Q: The target is a bacterial transcriptional regulator of the XRE family, possibly just one domain of it, and the binder is a 79-residue minibinder.
Target sequence: MTKTSTTFGHYIATMRAQQGLTQRALAARIHHENGHPISPQYLHDIEYDRRMPSSDHLLRQFAKALKLDTDYLYYLVGRLPEDICRLSLTELEVSKGMKALRNAKKHGKRR
Starting binder, the first template: MSLEDLSPSERILAEFREKLKRYVLNAPPDKTIDEIYFIVLNNPEINEYHRLAYNSGDEELYRRLDEIFEEVIEERERR

Modelled complex:
């Protein structure tokens, strides 16, 4: 049995549907930095993996609108959260954090 | 204004508007707006316009396609 990995778009579509929101309703809650709401087509392209939200602003908007973990959204788009980038972590501190993430898959507990 | 006076982008937008109107305004009256969005956004004849704009890096064209989309939806809602 083979599973495909979750993409940002698939995750957003799943969480939106679970909350009973249409693409139009969710799009109305997400705004570009210029203050205009994203279009239902823009959201549709994101959910179908045709484009990715590249800005921190949009990721925070999605997290707020759907009550999702911002760190997980950053993980799904393959970026580090902006606040982590600003910590000026040492090489050792980064190495330790990455090790913890790699170990999360190996040390999953029952229950 | 004749077709000869339209820029390439203006011709694309005029084509898009006409196609979109056919699908949105002629949709059966029992379809909700959200059902119409789903049908139209998954229609290859329609979604290829946004794909063209995105693949060419033309974000202004993409934005103008969105404006037309909302105008046509609003027209349907007023009926």
């Amino acid at each position: 049995m083979t599973k495909t990995s979750t993409t940002f778009g698939h995750y957003i579509a799943t969480m939106r549907a679970q909350q009973g929101l249409t693409q139009r309703a969710l799009a109305a809650r997400i705004h570009h930095e210029n203050g205009h709401p994203i279009s239902p087509q823009y959201l549709h392209d994101i959910e179908y993996d045709r484009r990715m939200p590249s800005s921190d602003h949009l990721l925070r908007q999605f997290a707020k609108a759907l009550k999702l973990d911002t760190d997980y959204l950053y993980y799904l788009v393959g970026r580090l959260p902006e606040d982590i980038c600003r910590l000026s972590l040492t090489e050792l501190e980064v190495s330790k954090g990455m090790k913890a993430l790699r170990n999360a898959k190996k040390h999953g507990k029952r229950r | 204004m004749s077709l000869e006076d339209l820029s390439p982008s203006e011709r694309i937008l005029a084509e898009f508007r006409e196609k979109l109107k056919r699908y949105v305004l002629n949709a059966p009256p029992d379809k909700t707006i959200d059902e119409i969005y789903f049908i139209v956004l998954n229609n290859p004849e329609i979604n290829e316009y946004h794909r063209l704009a995105y693949n060419s890096g033309d974000e202004e064209l993409y934005r103008r396609l969105d404006e037309i989309f909302e105008e046509v939806i609003e027209e349907r809602e007023r009926r």
No binding has been measured here; the structures and the effects of every edit are a model's predictions. Imagine a variant that differs from the template only by Glu59→Ala. Glu59 sits on the binder's helix 4 and forms a salt bridge with the target's Arg51. How would its affinity compare?

A: Lower predicted affinity than the template, which therefore stays as it is. The model finds no reliable placement for Ala59, so its new contacts can't be read. The likely reason is lost charge: alanine is small and neutral, and can't pair with an arginine as glutamate does.

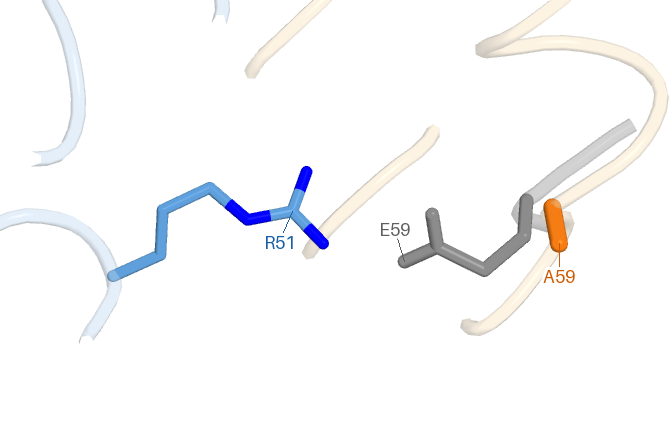
Glu59→Ala beside the target's Arg51, with the old side chain in gray, the new one in orange, the target in blue, and the variant laid onto the earlier design's pose. Throughout, dashed lines are the polar contacts of just the one model drawn; some don't hold up in repeat predictions, and the text doesn't count them.

Q: Would ordering Asp34→Ser together with Glu59→Ala give me a better binder than the template? Asp34, on helix 2, hydrogen-bonds to and packs against the target's Thr22, and forms a salt bridge with its Arg24. Glu59 still pairs with the target's Arg51.

A: No, a worse binder is predicted, and the template is kept. Neither new side chain is placed with confidence. Both edits remove a negative charge that faces an arginine, which probably hurts. Glu59→Ala is already predicted to be harmful alone, so this pair can't show how much Asp34→Ser adds.

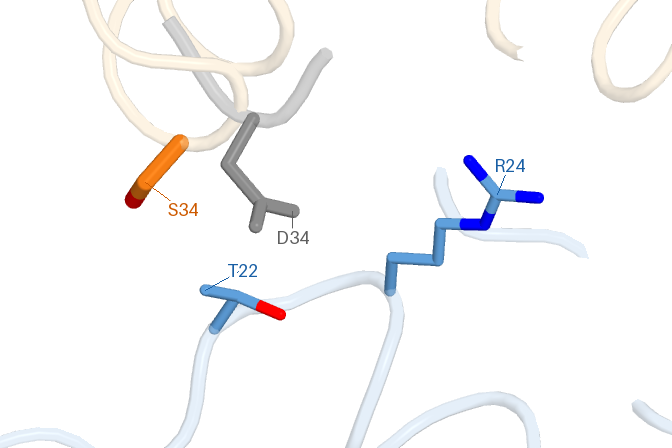
Asp34→Ser near the target's Thr22 and Arg24.

Q: Hypothetically, would Tyr54→Phe with Glu59→Tyr make the template worse at binding the target, or better? Tyr54 is on helix 3 and packs against the target's Arg51, the same arginine that Glu59 holds by its salt bridge.

A: Worse, according to the model, so neither edit is carried forward. The new pose is too uncertain to show what Phe54 or Tyr59 would touch. Tyrosine at 59 brings an aromatic ring but no negative charge, which may leave the target's Arg51 without its partner. Phenylalanine at 54 differs from tyrosine only by the missing hydroxyl, but its share of the result can't be separated out.

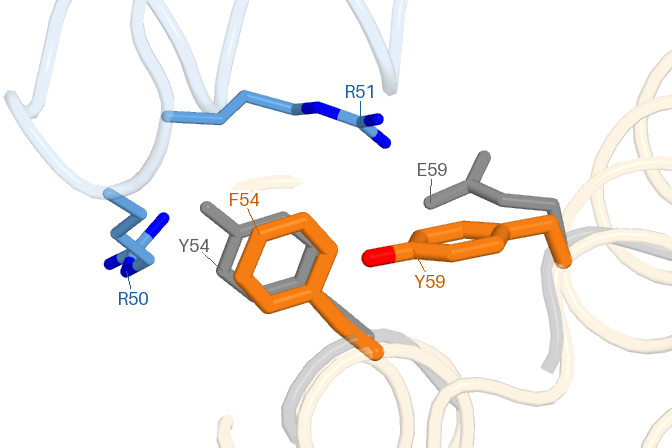
Tyr54→Phe and Glu59→Tyr near the target's Arg50 and Arg51, with the variant laid onto the earlier design's pose.

Q: Now imagine the template with only His50→Ile. His50, on helix 3, packs against the target's Gln41. Would the affinity be higher, lower or about the same?

A: Lower, by prediction; the template keeps His50. No dependable contacts can be given for Ile50. One plausible reason is polarity: isoleucine is purely greasy, while histidine has polar nitrogens that suit a neighbor like glutamine.

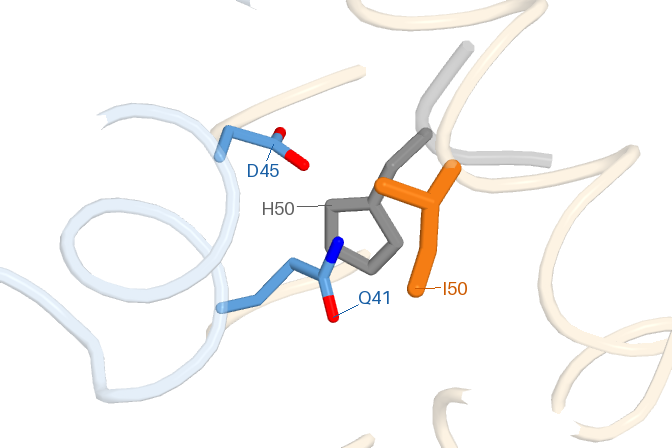
His50→Ile near the target's Gln41 and Asp45, with the variant laid onto the earlier design's pose.

Q: If I order Tyr23→Phe and His50→Phe together, do I get a better binder than I have now? Tyr23 is on helix 1 and has no steady contact with the target; His50 packs against the target's Gln41.

A: No, the model expects a worse one, and the template is unchanged. It places neither phenylalanine confidently. Phe50 would keep an aromatic ring but lose histidine's polar nitrogens, so the polarity argument still fits. The two edits came together, though, and Tyr23→Phe may contribute, perhaps within the binder itself.

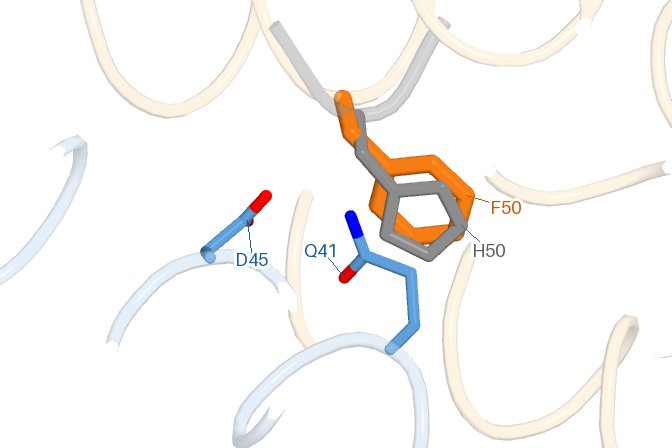
His50→Phe near the target's Gln41 and Asp45.

Q: Would Tyr37→Trp plus Tyr54→Leu make this binder better or worse at binding? Tyr37, on helix 2, packs against the target's Arg24 and Pro40. Tyr54, on helix 3, packs against its Arg51.

A: Better, and by a large margin in the predictions. Both edits are carried forward into a new template. Trp37 packs against the same two target residues as before, while Leu54 now reaches Asp45 and Arg50 as well as Arg51. A broader aromatic surface at 37 and a compact greasy side chain at 54 may both help, but this variant can't divide the credit.

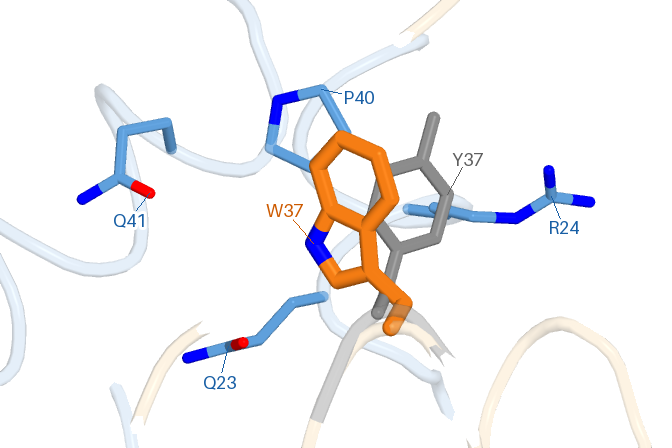
Tyr37→Trp near the target's Gln23, Arg24, Pro40 and Gln41.

Q: Take that new template and change only Leu54→Ala. Leu54 packs against the target's Asp45, Arg50 and Arg51. How would the affinity compare?

A: Much lower, by prediction, so Leu54 stays. The model offers no trustworthy position for Ala54. Since this is a single edit, the predicted loss belongs to position 54. Alanine is also nonpolar but much smaller, so the missing bulk is the likely cause.

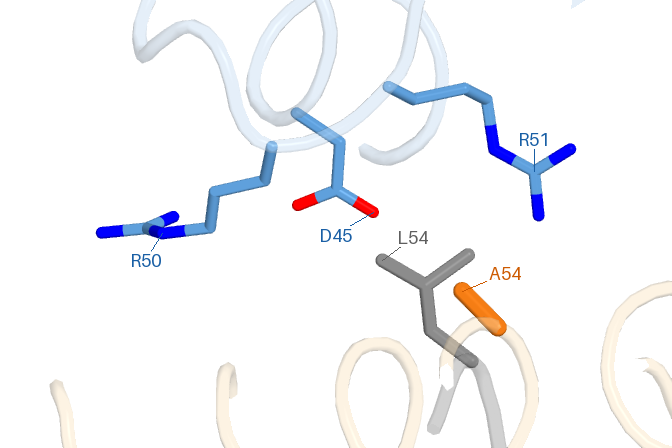
Leu54→Ala near the target's Asp45, Arg50 and Arg51.

Q: Would ordering Leu54→Lys instead give me a better binder? The leucine being replaced has the same three neighbors: the target's Asp45, Arg50 and Arg51.

A: No, a far worse binder is predicted, and the template again keeps leucine. Lys54 has no clear resting place in the model. Lysine is long enough, but it carries a positive charge into a spot beside two arginines. Repulsion there probably outweighs any attraction to Asp45.

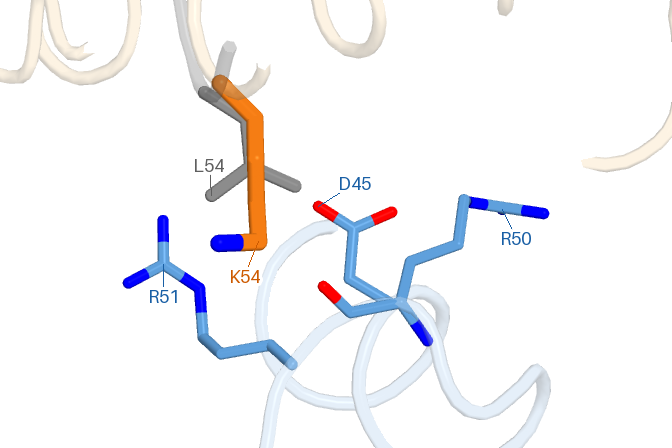
Leu54→Lys near the target's Asp45, Arg50 and Arg51.

Q: What about Asp34→Asn alone: better or worse at binding? In the template, Asp34 hydrogen-bonds to and packs against the target's Thr22, and its charge pairs with Arg24.

A: Much worse, the model predicts, so Asp34 remains. Asn34 makes only slight contact with Thr22 and Arg24, and Leu54 no longer packs against the target's Arg50. Asparagine is nearly the same size as aspartate but neutral, which points to the negative charge as the feature that matters.

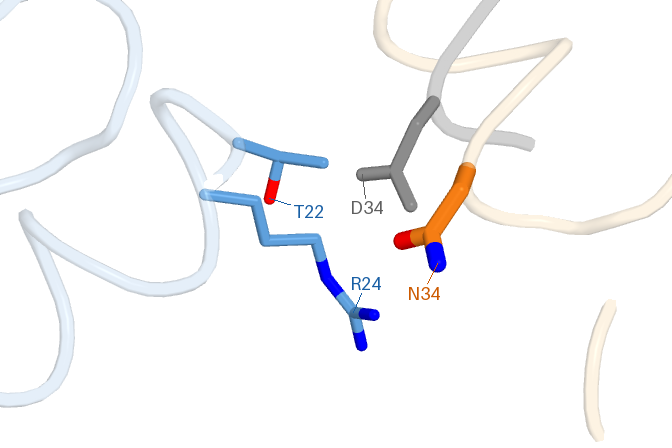
Asp34→Asn near the target's Thr22 and Arg24.

Q: Imagine the template with only Ile73→Phe. Residue 73 is on helix 4, and the isoleucine there has no steady contact with the target. Higher affinity, lower, or roughly unchanged?

A: Higher predicted affinity, and Phe73 joins the template. The contacts don't explain why. Phe73 doesn't steadily touch the target either, and Leu54 loses its packing against the target's Arg50. An effect within the binder is possible, but nothing here shows one.

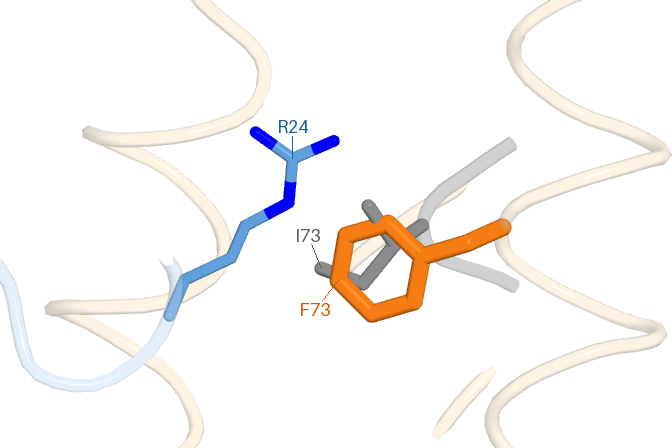
Ile73→Phe, with the target's Arg24 drawn.

Q: Would ordering Leu41→Tyr improve on this template? Leu41, on helix 2, packs against the target's Gln23, Pro40, Gln41 and His44, and its backbone hydrogen-bonds to His44.

A: Yes, a better binder is predicted, and Tyr41 is carried forward. Tyr41 packs against the target's Gln41, His44 and Asp45, and hydrogen-bonds to Asp45. It gives up leucine's contacts with Gln23 and Pro40, but Trp37 now packs against Gln23 and His44 and hydrogen-bonds to Gln41. Asn47 of the binder loses its hydrogen bond to Gln41. Tyrosine probably helps by combining a ring that can pack with a hydroxyl that can hydrogen-bond.

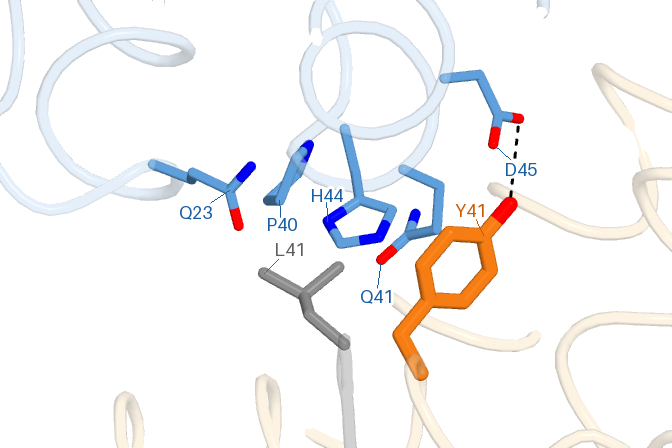
Leu41→Tyr near the target's Gln23, Pro40, Gln41, His44 and Asp45.

Q: The template has changed since His50→Ile was first considered. Would that edit now make it better or worse at binding? His50 still packs against the target's Gln41.

A: Worse, and by a wide margin in the predictions; His50 stays. Ile50 still can't be positioned with confidence. The new surroundings don't rescue it, which fits the idea that a purely greasy side chain is a poor match beside Gln41.

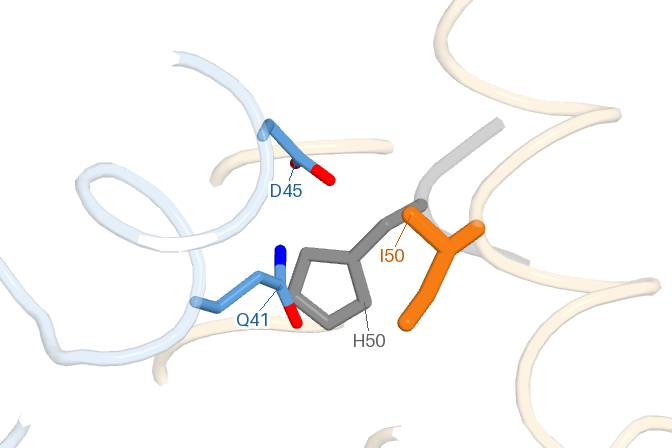
His50→Ile near the target's Gln41 and Asp45.

Q: Now a variant with Asp34→Asn and Glu59→Phe. Asp34 packs against the target's Thr22 and pairs with Arg24; Glu59 pairs with Arg51. How would its affinity compare with the template's?

A: Far lower, by prediction, and the template keeps both acids. The model can't settle where Asn34 or Phe59 would sit. Two negative charges facing arginines disappear at once, a likely reason for the loss. This pair doesn't show which edit costs more.

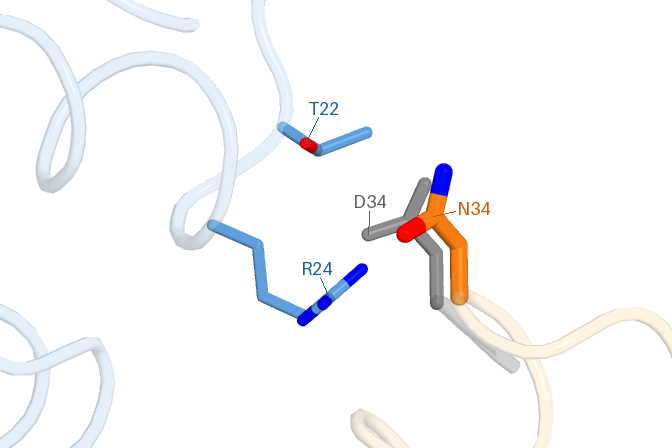
Asp34→Asn near the target's Thr22 and Arg24, with the variant laid onto the earlier design's pose.

Q: Would ordering Tyr41→His give me a better binder than I have now? Tyr41 packs against the target's Gln41, His44 and Asp45, and hydrogen-bonds to Asp45.

A: No, the model expects a much worse one, so Tyr41 stays. His41 still packs against Gln41 and His44, hydrogen-bonds to Gln41, and makes a backbone hydrogen bond to His44. It loses Asp45 entirely. Elsewhere, Trp37 and Asp66 lose their hydrogen bonds to the target's Gln41, and Phe69 stops packing against it. Histidine is aromatic and polar too, but smaller, so it may not fill tyrosine's place.

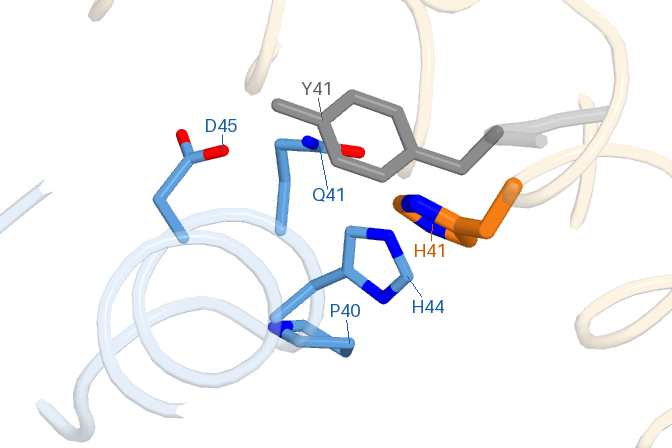
Tyr41→His near the target's Pro40, Gln41, His44 and Asp45.

Q: Hypothetically, do Asp34→Phe and Leu54→Phe together help or hurt? Asp34 packs against the target's Thr22 and pairs with Arg24, while Leu54 now packs against Asp45.

A: They hurt badly in the predictions, and the template is kept. Neither phenylalanine has a dependable pose. Phe34 can't replace aspartate's charge opposite Arg24, a probable part of the problem. Whether Phe54 is also harmful can't be told from this pair.

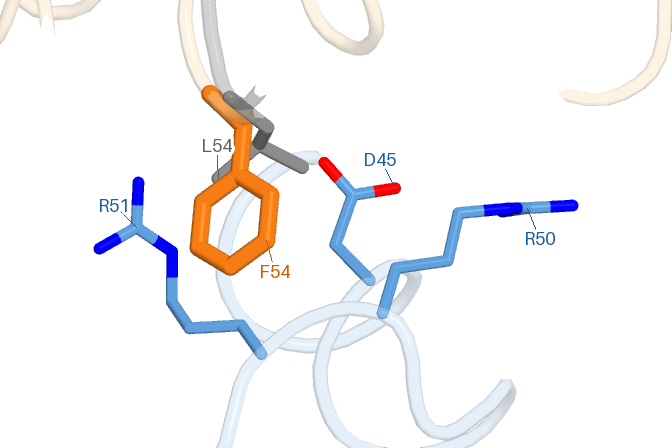
Leu54→Phe near the target's Asp45, Arg50 and Arg51, with the variant laid onto the earlier design's pose.

Q: Imagine only Asn42→Glu added to the template. Asn42 is on helix 2 and just grazes the target's His44. What happens to the affinity?

A: It is predicted to be comparable, so the template isn't changed. Glu42 gains hydrogen bonds to the target's His44 and Tyr48, and Asp34 also packs against Arg24. Those contacts look favorable, yet they bring no clear predicted gain; the contacts don't say what offsets them.

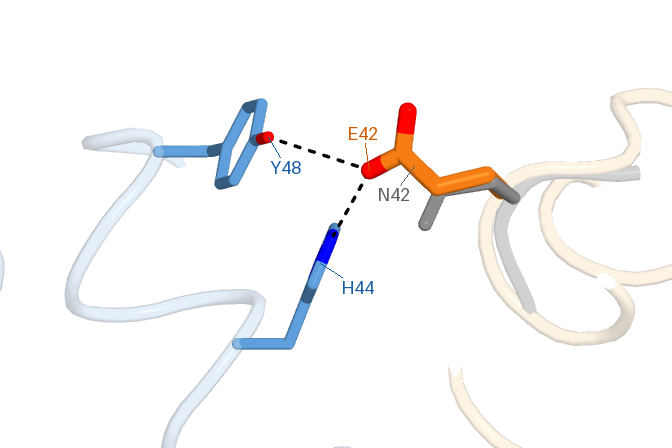
Asn42→Glu near the target's His44 and Tyr48.

Q: Would ordering Phe38→Ile with Arg51→Gln give me a better binder? Phe38, on helix 2, lightly touches the target's Gln23. The binder's Arg51, on helix 3, packs against the target's Arg50 despite their like charges.

A: No, an equivalent binder is predicted, and the template stands. Ile38 lightly touches Gln23 and His44, while Gln51 makes only slight contact with the target's Arg50. Removing the like charge may ease repulsion, but packing is lost too, and the paired edits can't be judged separately.

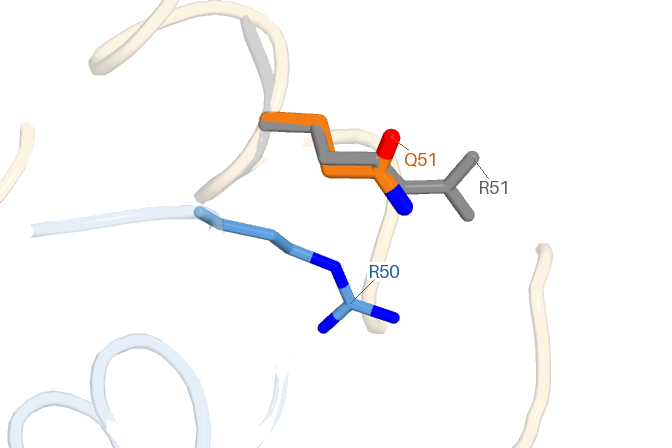
Arg51→Gln on the binder, near the target's Arg50.

Q: Which design is the overall best, and how does it differ from the start?

A: It is the template carrying Tyr37→Trp, Leu41→Tyr, Tyr54→Leu and Ile73→Phe, predicted to bind far better than the starting design.
Best design: MSLEDLSPSERILAEFREKLKRYVLNAPPDKTIDEIWFIVYNNPEINEYHRLALNSGDEELYRRLDEIFEEVFEERERR

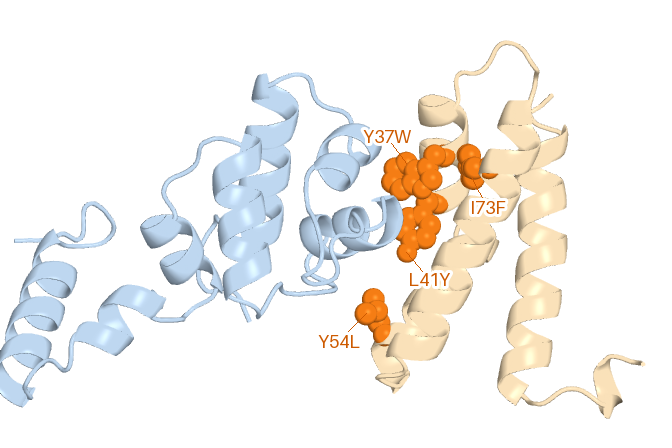
The whole complex, with the target in pale blue, the binder in pale orange, and the side chains that differ from the start as orange spheres.

Q: So what does this target want from a binder?

A: The predictions favor negative charge opposite the target's arginines: aspartate at 34 for Arg24 and glutamate at 59 for Arg51. Every variant that neutralizes either is predicted to be worse. The evidence is cleanest for Asp34→Asn and Glu59→Ala, which were each tried alone.

Between those charges, they favor a surface that packs and also hydrogen-bonds. Tyrosine at 41 is preferred to both leucine and histidine, and it reaches the target's Asp45. Tryptophan at 37 covers Gln23, Arg24, Pro40, Gln41 and His44 in the best design, though its own benefit was never separated from that of Leu54. At 54, a mid-sized greasy side chain is favored: alanine looks too small and lysine wrongly charged, while phenylalanine was tried only alongside other edits. Histidine at 50 is worth keeping beside Gln41, since isoleucine is predicted to be worse in two different templates.

On helix 4, Tyr62 and Asp66 hydrogen-bond to the target in the best design, but neither was varied, so their importance is untested. Phe73 is favored without a contact to explain it. Positions 38, 42 and 51 look more tolerant, with doubt about 38 and 51 because they changed together. What to avoid, on these predictions, is neutralizing Asp34 or Glu59, adding positive charge at 54, or counting on extra contacts alone to improve binding.